Q: The target is a condensation domain-containing protein from Xenorhabdus doucetiae.

Target sequence: DSQIITPDRLPLVALTQPQIDQIVAHVPGGVANIQDIYPLGPLQEGILFHHLLAETGDTYLENILMNFDRRTRLDSFLQVLQQVINRHDILRSAFHWHELPAPVQVVYRHAPLPITEV

Starting minibinder: GPDGETFRIAIEYYAPEPGDGKPRIFTFDDDGDEDDEELFAELEELLDAALAEYQARYPEFLASPYFRQAAIGWMVEKASREFLDRRRRN

Folding the sequences together gives this model.
Amino acid sequence: DSQIITPDRLPLVALTQPQIDQIVAHVPGGVANIQDIYPLGPLQEGILFHHLLAETGDTYLENILMNFDRRTRLDSFLQVLQQVINRHDILRSAFHWHELPAPVQVVYRHAPLPITEV
Amino acid sequence: GPDGETFRIAIEYYAPEPGDGKPRIFTFDDDGDEDDEELFAELEELLDAALAEYQARYPEFLASPYFRQAAIGWMVEKASREFLDRRRRN
């Protein structure tokens, strides 16, 4: 409800106000779109840092093209996808680690769909 | 559409395996009477199942900074393929 998140409102993480402000600046929609900020467990930290230390990812950029015969069918698909994303916090979470003493996960209230209309 | 108009979206994602260099194309054209909401209720279930499969199959990505971009694309591809495969059996 507050337009400002202060350290005393996040008792599970050890963040200063400048660190919180930096996180807020990188969240689409700012503070209003932050549902929660959590620490990572030690196993999660290990997995995250393994990925950050890799010089080249073991991933491949791929593309999906989806064609719809009418606008309402496209809109219905987008609504279904958004509903699934909305009920799975992991699909609305992002990790922040830059200039922090330990990484945190930020859960967005709303995450934009990773789509482009072409 | 009946006048040849097509509505298109693209999703870029990070896959754990290389593809053949071509985009994956899914076409949602339905010449039946099904209401779109009823039609996509099955797709919704397939999306949930695909997310669960992704998490089980690629546990090394669960705390990846790329998880969201990887998982959403993967589940859309998997669910769309299964959905359309089921409907092509006529």

A: All structures and effects of substitutions here are inferred from computer predictions, not measured.

Q: In the first step, is binding lost with the binder substitutions I9->V, F61->Y and A63->K?

A: No, it's predicted to be preserved. The shorter valine keeps its backbone hydrogen bond to target M66 but loses F68 and F77. Y61 moves from target H51 to I47, and K63 gives up alanine's helix contacts. The start remains the running best.

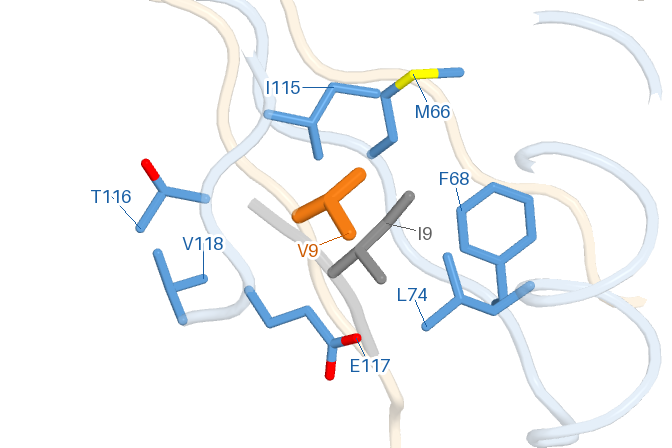
I9->V near target M66, L74 and I115, with the old side chain gray, the new one orange and target residues blue. Throughout, dashed lines are the polar contacts of just the one model drawn; the text goes by what most predictions agree on, which may be fewer bonds.

Q: Do E5->I and L51->V reduce the binder's hold?

A: Yes, the predicted hold is reduced, so both are dropped. Position 5 only grazes target D69 either way. Leucine at 51 reaches target H88 and L91, valine only H88, so lost hydrophobic reach may be the cost.

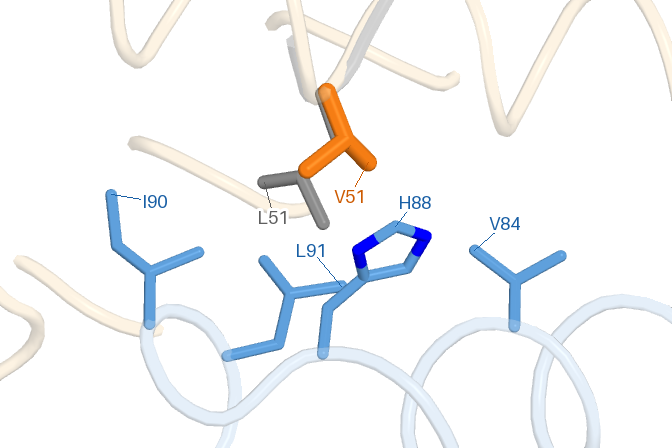
L51->V near target H88 and L91, with the old binder overlaid on the new pose.

Q: Would P23->H, S64->W and M75->L make binding worse or better?

A: Neither, in the prediction, and none is kept. H23 loses proline's contact with target L65. W64 still meets target H51, gaining no partner for its bulk, and L75 preserves the nonpolar contact with target L91.

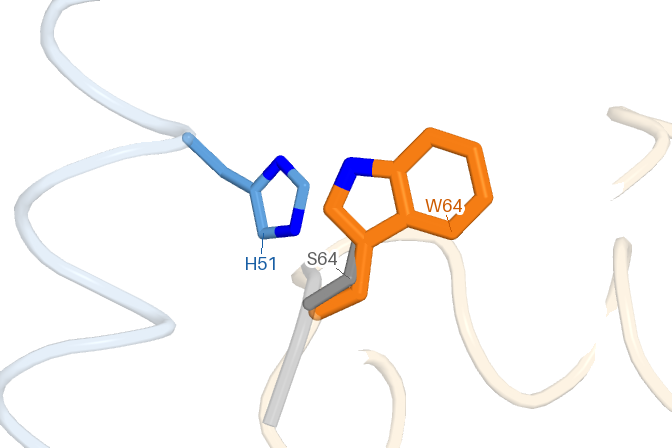
S64->W beside target H51.

Q: Would E44->A, P59->L and A63->W disrupt binding?

A: No, modelled binding looks undisturbed. A44 forfeits a salt bridge to target R87, while L59 gains target L43 and I47, and W63 extends to target L40 and F95. Gains and losses may cancel; the running best stands.

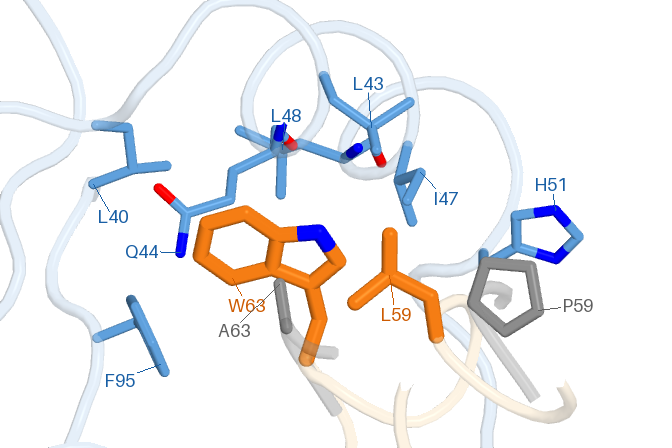
A63->W and P59->L near target L43, I47 and F95, with the old binder overlaid on the new pose.

Q: What is expected of Y13->N, I25->Y and R68->M relative to the running best?

A: Likely comparable binding, so they are set aside. N13 keeps the backbone pairing with target E62, and Y25 still touches target L65. M68 cannot make arginine's hydrogen bonds to the target backbone but lies against L91, R92 and A111.

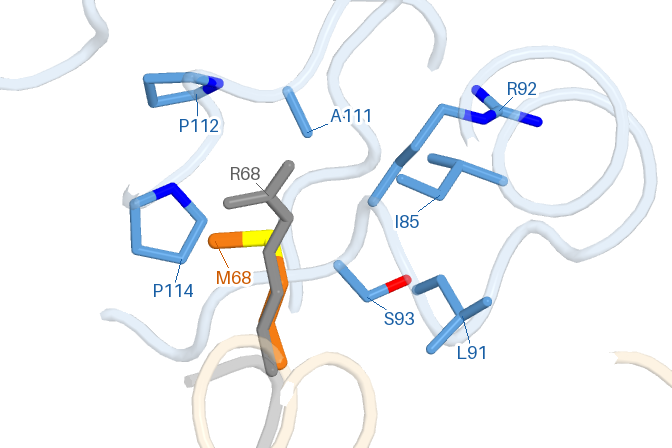
R68->M near target L91, R92 and A111.

Q: Is binding lost with F7->Y and F26->I?

A: No, it's computed to be preserved, and neither is adopted. Y7 keeps phenylalanine's partners, target D69, R70 and R71. Isoleucine, well suited to strands, retains the backbone bonds to target L65 and N67 and adds contact with M66.

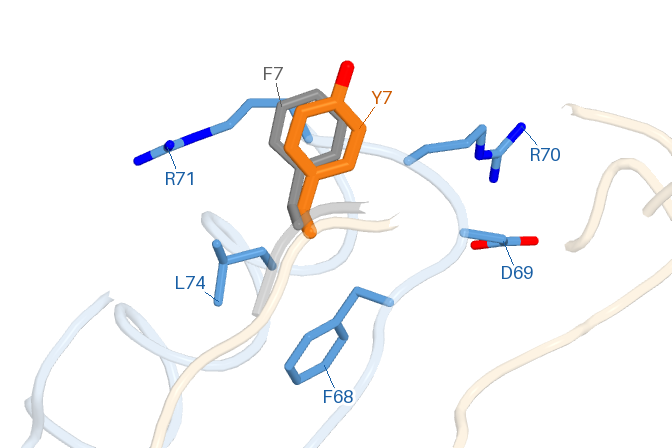
F7->Y beside target D69, R70 and R71.

Q: Do F7->N and Y13->E loosen the hold?

A: No, the predicted hold is unaffected, and the start stays. N7 trades its ring for a hydrogen bond to target R71's backbone. Both positions keep their strand pairing, with target F68 and E62, which suggests neither needs an aromatic.

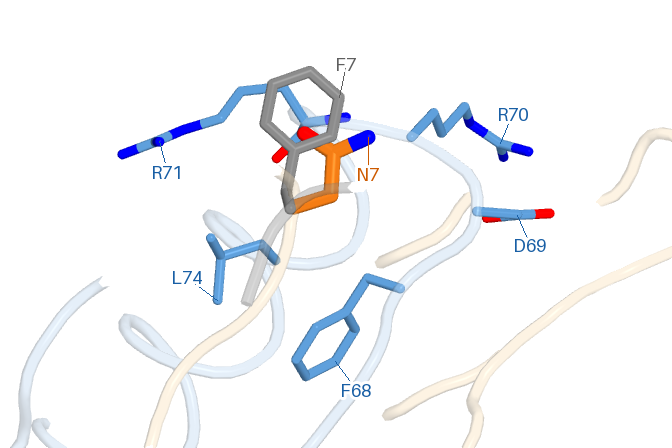
F7->N near target F68, R70 and R71.

Q: Would D29->E, S64->H and A71->I make binding worse or better?

A: Better, as predicted, and this becomes the running best. E29 still touches target D69, but the close approach of like charges is gone. H64 stays against target H51. I71 reaches hydrophobic target I90 and L91, where alanine hardly made contact. Less repulsion and fuller packing are plausible reasons, though no substitution is isolated.

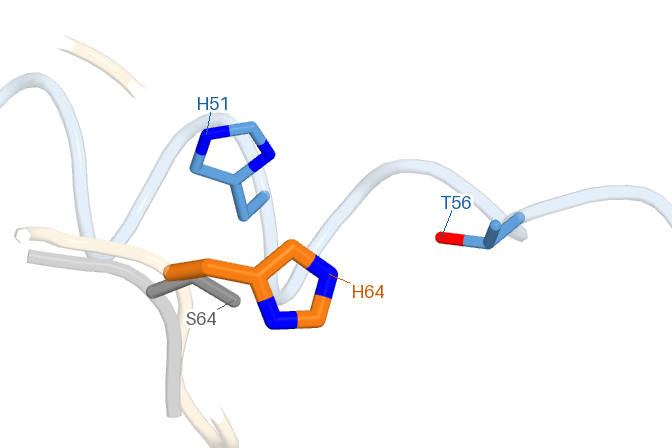
S64->H near target H51 and T56.

Q: Would Y14->P and W74->F disrupt binding?

A: No, they enhance predicted binding, and both are carried forward. P14 exchanges tyrosine's contacts with target T56, Y60 and L61 for T59. Binder G19 gains a hydrogen bond to target E62, and binder H64 one to target D58. Position 74 has no lasting target contact either way, so the benefit may come from local reshaping.

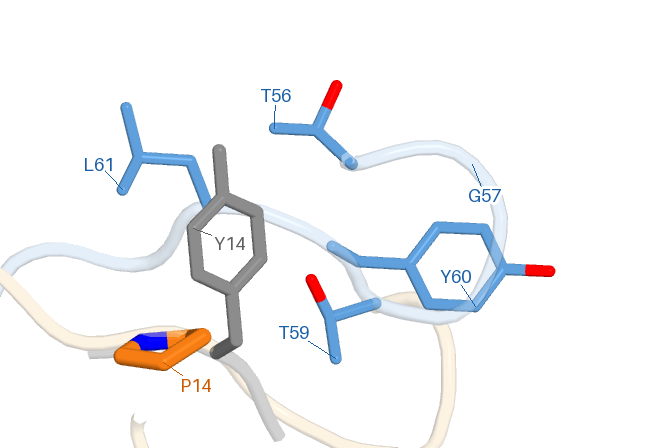
Y14->P near target T59, Y60 and L61.

Q: What is expected of P65->G and M75->Y?

A: Likely severely impaired binding, so both are rejected. Proline nestles among target L48, H51, L52 and W97; glycine, flexible and without a side chain, loses them all. Y75 also loses methionine's contact with target L91. Either loss could contribute.

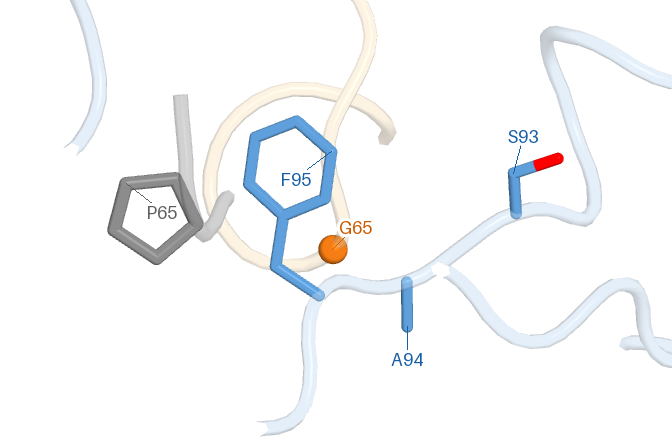
P65->G near target A94 and F95, with the old binder overlaid on the new pose.

Q: Is binding lost with A15->T, E34->D and A63->L?

A: No, it's preserved in the model. T15 adds side-chain contact with target Y60 and E62, L63 adds target Q44 and F95, and position 34 stays off the interface. Binder P14 and G19 lose contacts, perhaps offsetting this. Nothing is carried forward.

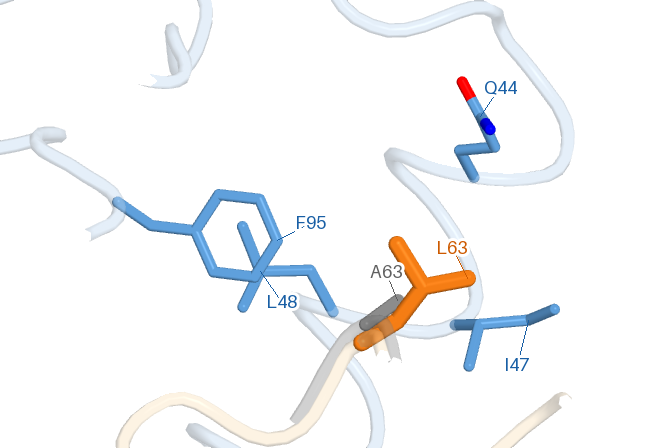
A63->L near target Q44, I47 and F95.

Q: Do Y13->F and L43->N reduce the hold?

A: No, the computed hold is unaffected, and the running best stands. F13 keeps its pairing with target E62 and also meets N63. Polar N43 shifts from target F77 to V80, and binder F40 loses target F77 too, apparently a tolerable loss.

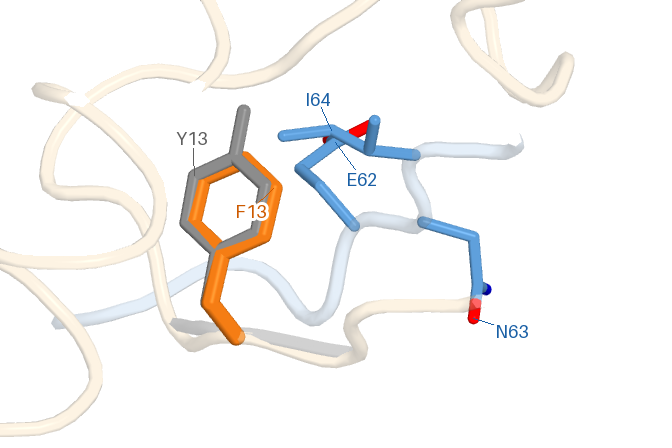
Y13->F beside target E62, N63 and I64.

Q: Would F7->K, E12->S and L47->K make binding worse or better?

A: Worse, by prediction, so they are discarded. K7 keeps its strand pairing but loses target R71 and L74. S12 swaps contact with target L61 for a hydrogen bond to N63. K47 abandons target L81 and V84; a charge suits that hydrophobic patch poorly, making it a plausible but unproven cause.

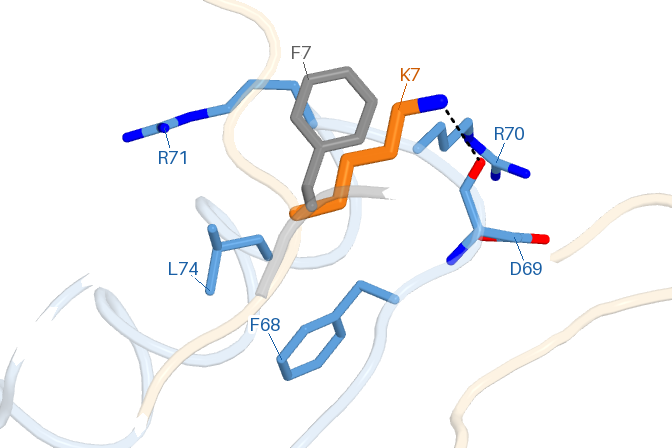
F7->K near target F68, D69 and R70.

Q: Would F61->Y, H64->S and F67->A disrupt binding?

A: No, predicted binding looks undisturbed, and none is kept. S64 loses histidine's hydrogen bond to target D58, while Y61 makes one to that residue's backbone. A67 gives up target I90, S93, A94 and F95, so the ring there seems dispensable in this combination.

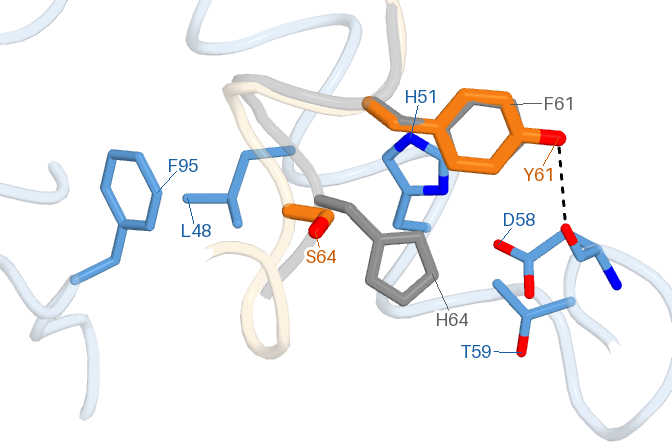
F61->Y and H64->S near target H51, D58 and T59.

Q: What is expected of E60->Y, F67->K and R68->Q?

A: Likely comparable binding, leaving the running best in place. Y60 adds target I47 and a hydrogen bond to H50. K67's long chain still touches target I90 and F95, and it hydrogen-bonds to S93. Q68 keeps the bond to target L91's backbone but not P112's.

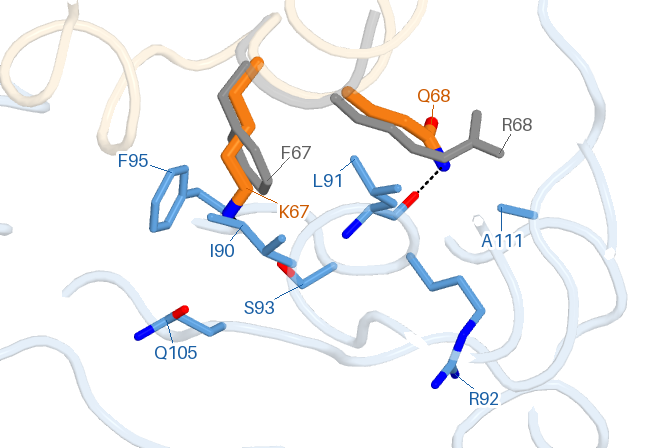
F67->K and R68->Q near target I90, L91, S93 and F95.

Q: Is binding lost with F7->Q, Q55->M and R68->F?

A: Yes, predicted binding declines, and they are dropped. Q7 loses target D69 and L74, and M55 loses a faint contact with target I90. F68 spreads toward target Y108 but cannot hydrogen-bond to the target backbone. Asparagine at 7 and methionine at 68 are tolerated in earlier steps, so the contacts leave the cause unclear.

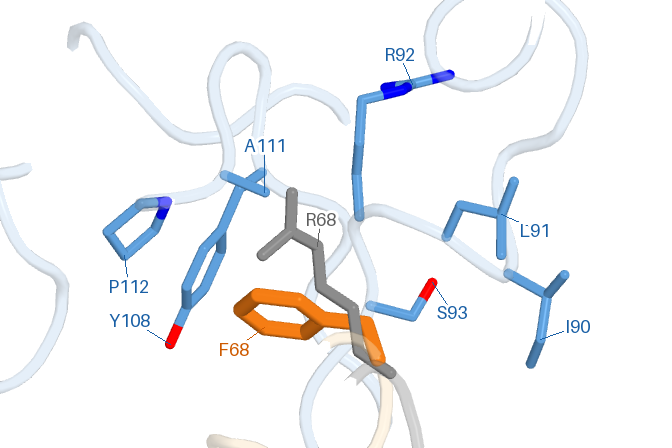
R68->F near target L91, Y108 and P112.

Q: Do P65->V and F67->D reduce the hold?

A: Yes, the modelled hold is reduced, so neither stays. V65 leaves proline's site around target L48 and W97, touching only F95, and binder D67 loses its target contacts. Since alanine at 67 loses those without evident harm, proline's removal is the likelier cause, though aspartate's charge may contribute.

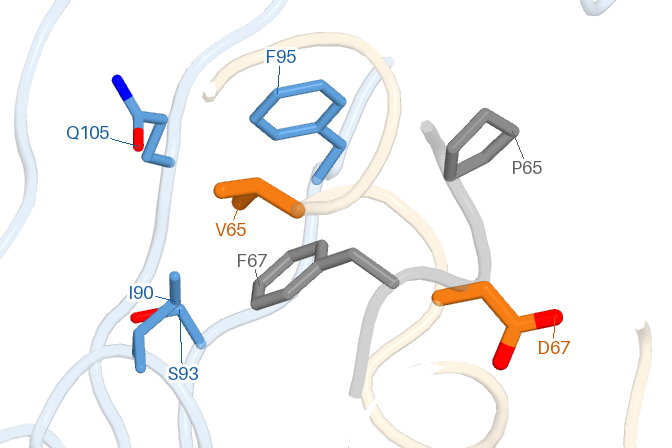
P65->V and F67->D near target I90 and F95, with the old binder overlaid on the new pose.

Q: Would F40->L and F67->M make binding worse or better?

A: Neither is predicted, and the running best stands. L40 retains target S76 and V80 while losing R73 and F77. M67 retains target I90 and F95. Nonaromatic hydrophobic side chains appear adequate at both sites.

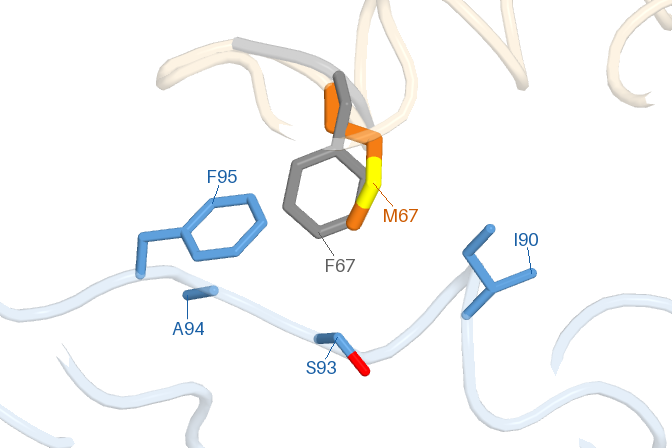
F67->M near target I90 and F95.

Q: Would I9->L, K22->E and E29->M disrupt binding?

A: No, computed binding looks undisturbed, and they are not adopted. L9 stays in its hydrophobic site, trading side-chain contact with target M66 for L78. E22 loses a glancing contact with target E62, and uncharged M29 still touches target D69.

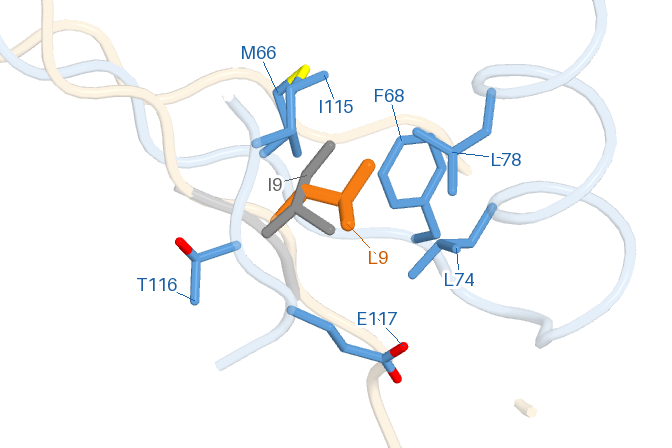
I9->L among target F68, L74, L78 and I115.

Q: Which design is best overall?

A: The one carrying D29->E, S64->H, A71->I, Y14->P and W74->F. It is predicted to bind far better than the start, with a confidently modelled interface.

Final sequence: GPDGETFRIAIEYPAPEPGDGKPRIFTFEDDGDEDDEELFAELEELLDAALAEYQARYPEFLAHPYFRQAIIGFMVEKASREFLDRRRRN

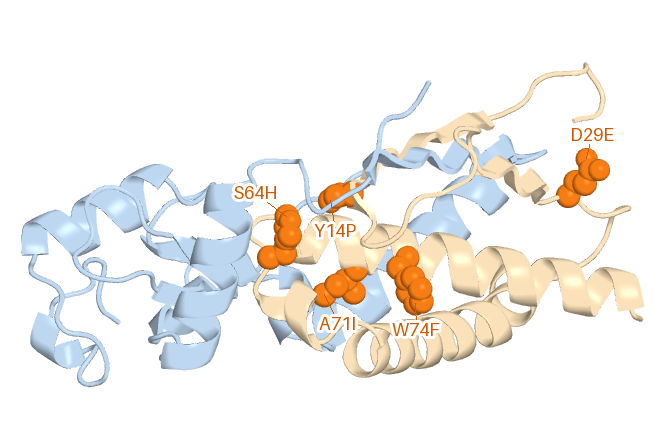
The final complex, with the target pale blue, the binder pale orange and side chains that differ from the start as orange spheres.

Q: What does this target want from a binder?

A: The predictions favor two binder strands, around positions 7 to 15 and 24 to 28, pairing backbone to backbone with the target stretch from Y60 to D69. Side chains there are fairly permissive, with an aliphatic residue at 9 facing target L74 and I115.

From the binder's helices they favor hydrophobic side chains: leucine at 47 against target L81 and V84, leucine at 51 and methionine at 75 against target L91, and isoleucine at 71 against target I90 and L91. Loop residue P65 fits among target L48, H51, L52 and W97. Acidic binder residues 30, 36, 44 and 48 complement target R70, R73 and R87. P14, H64 and F74 belong to the improved combinations, without individual credit.

The predictions argue most against replacing binder P65, and more tentatively against shortening 51, or placing a charge at 47, tyrosine at 75 or aspartate at 29 beside target D69. Extra bulk at 63 or 64 brings no evident gain. Each lesson rests on substitutions made in groups.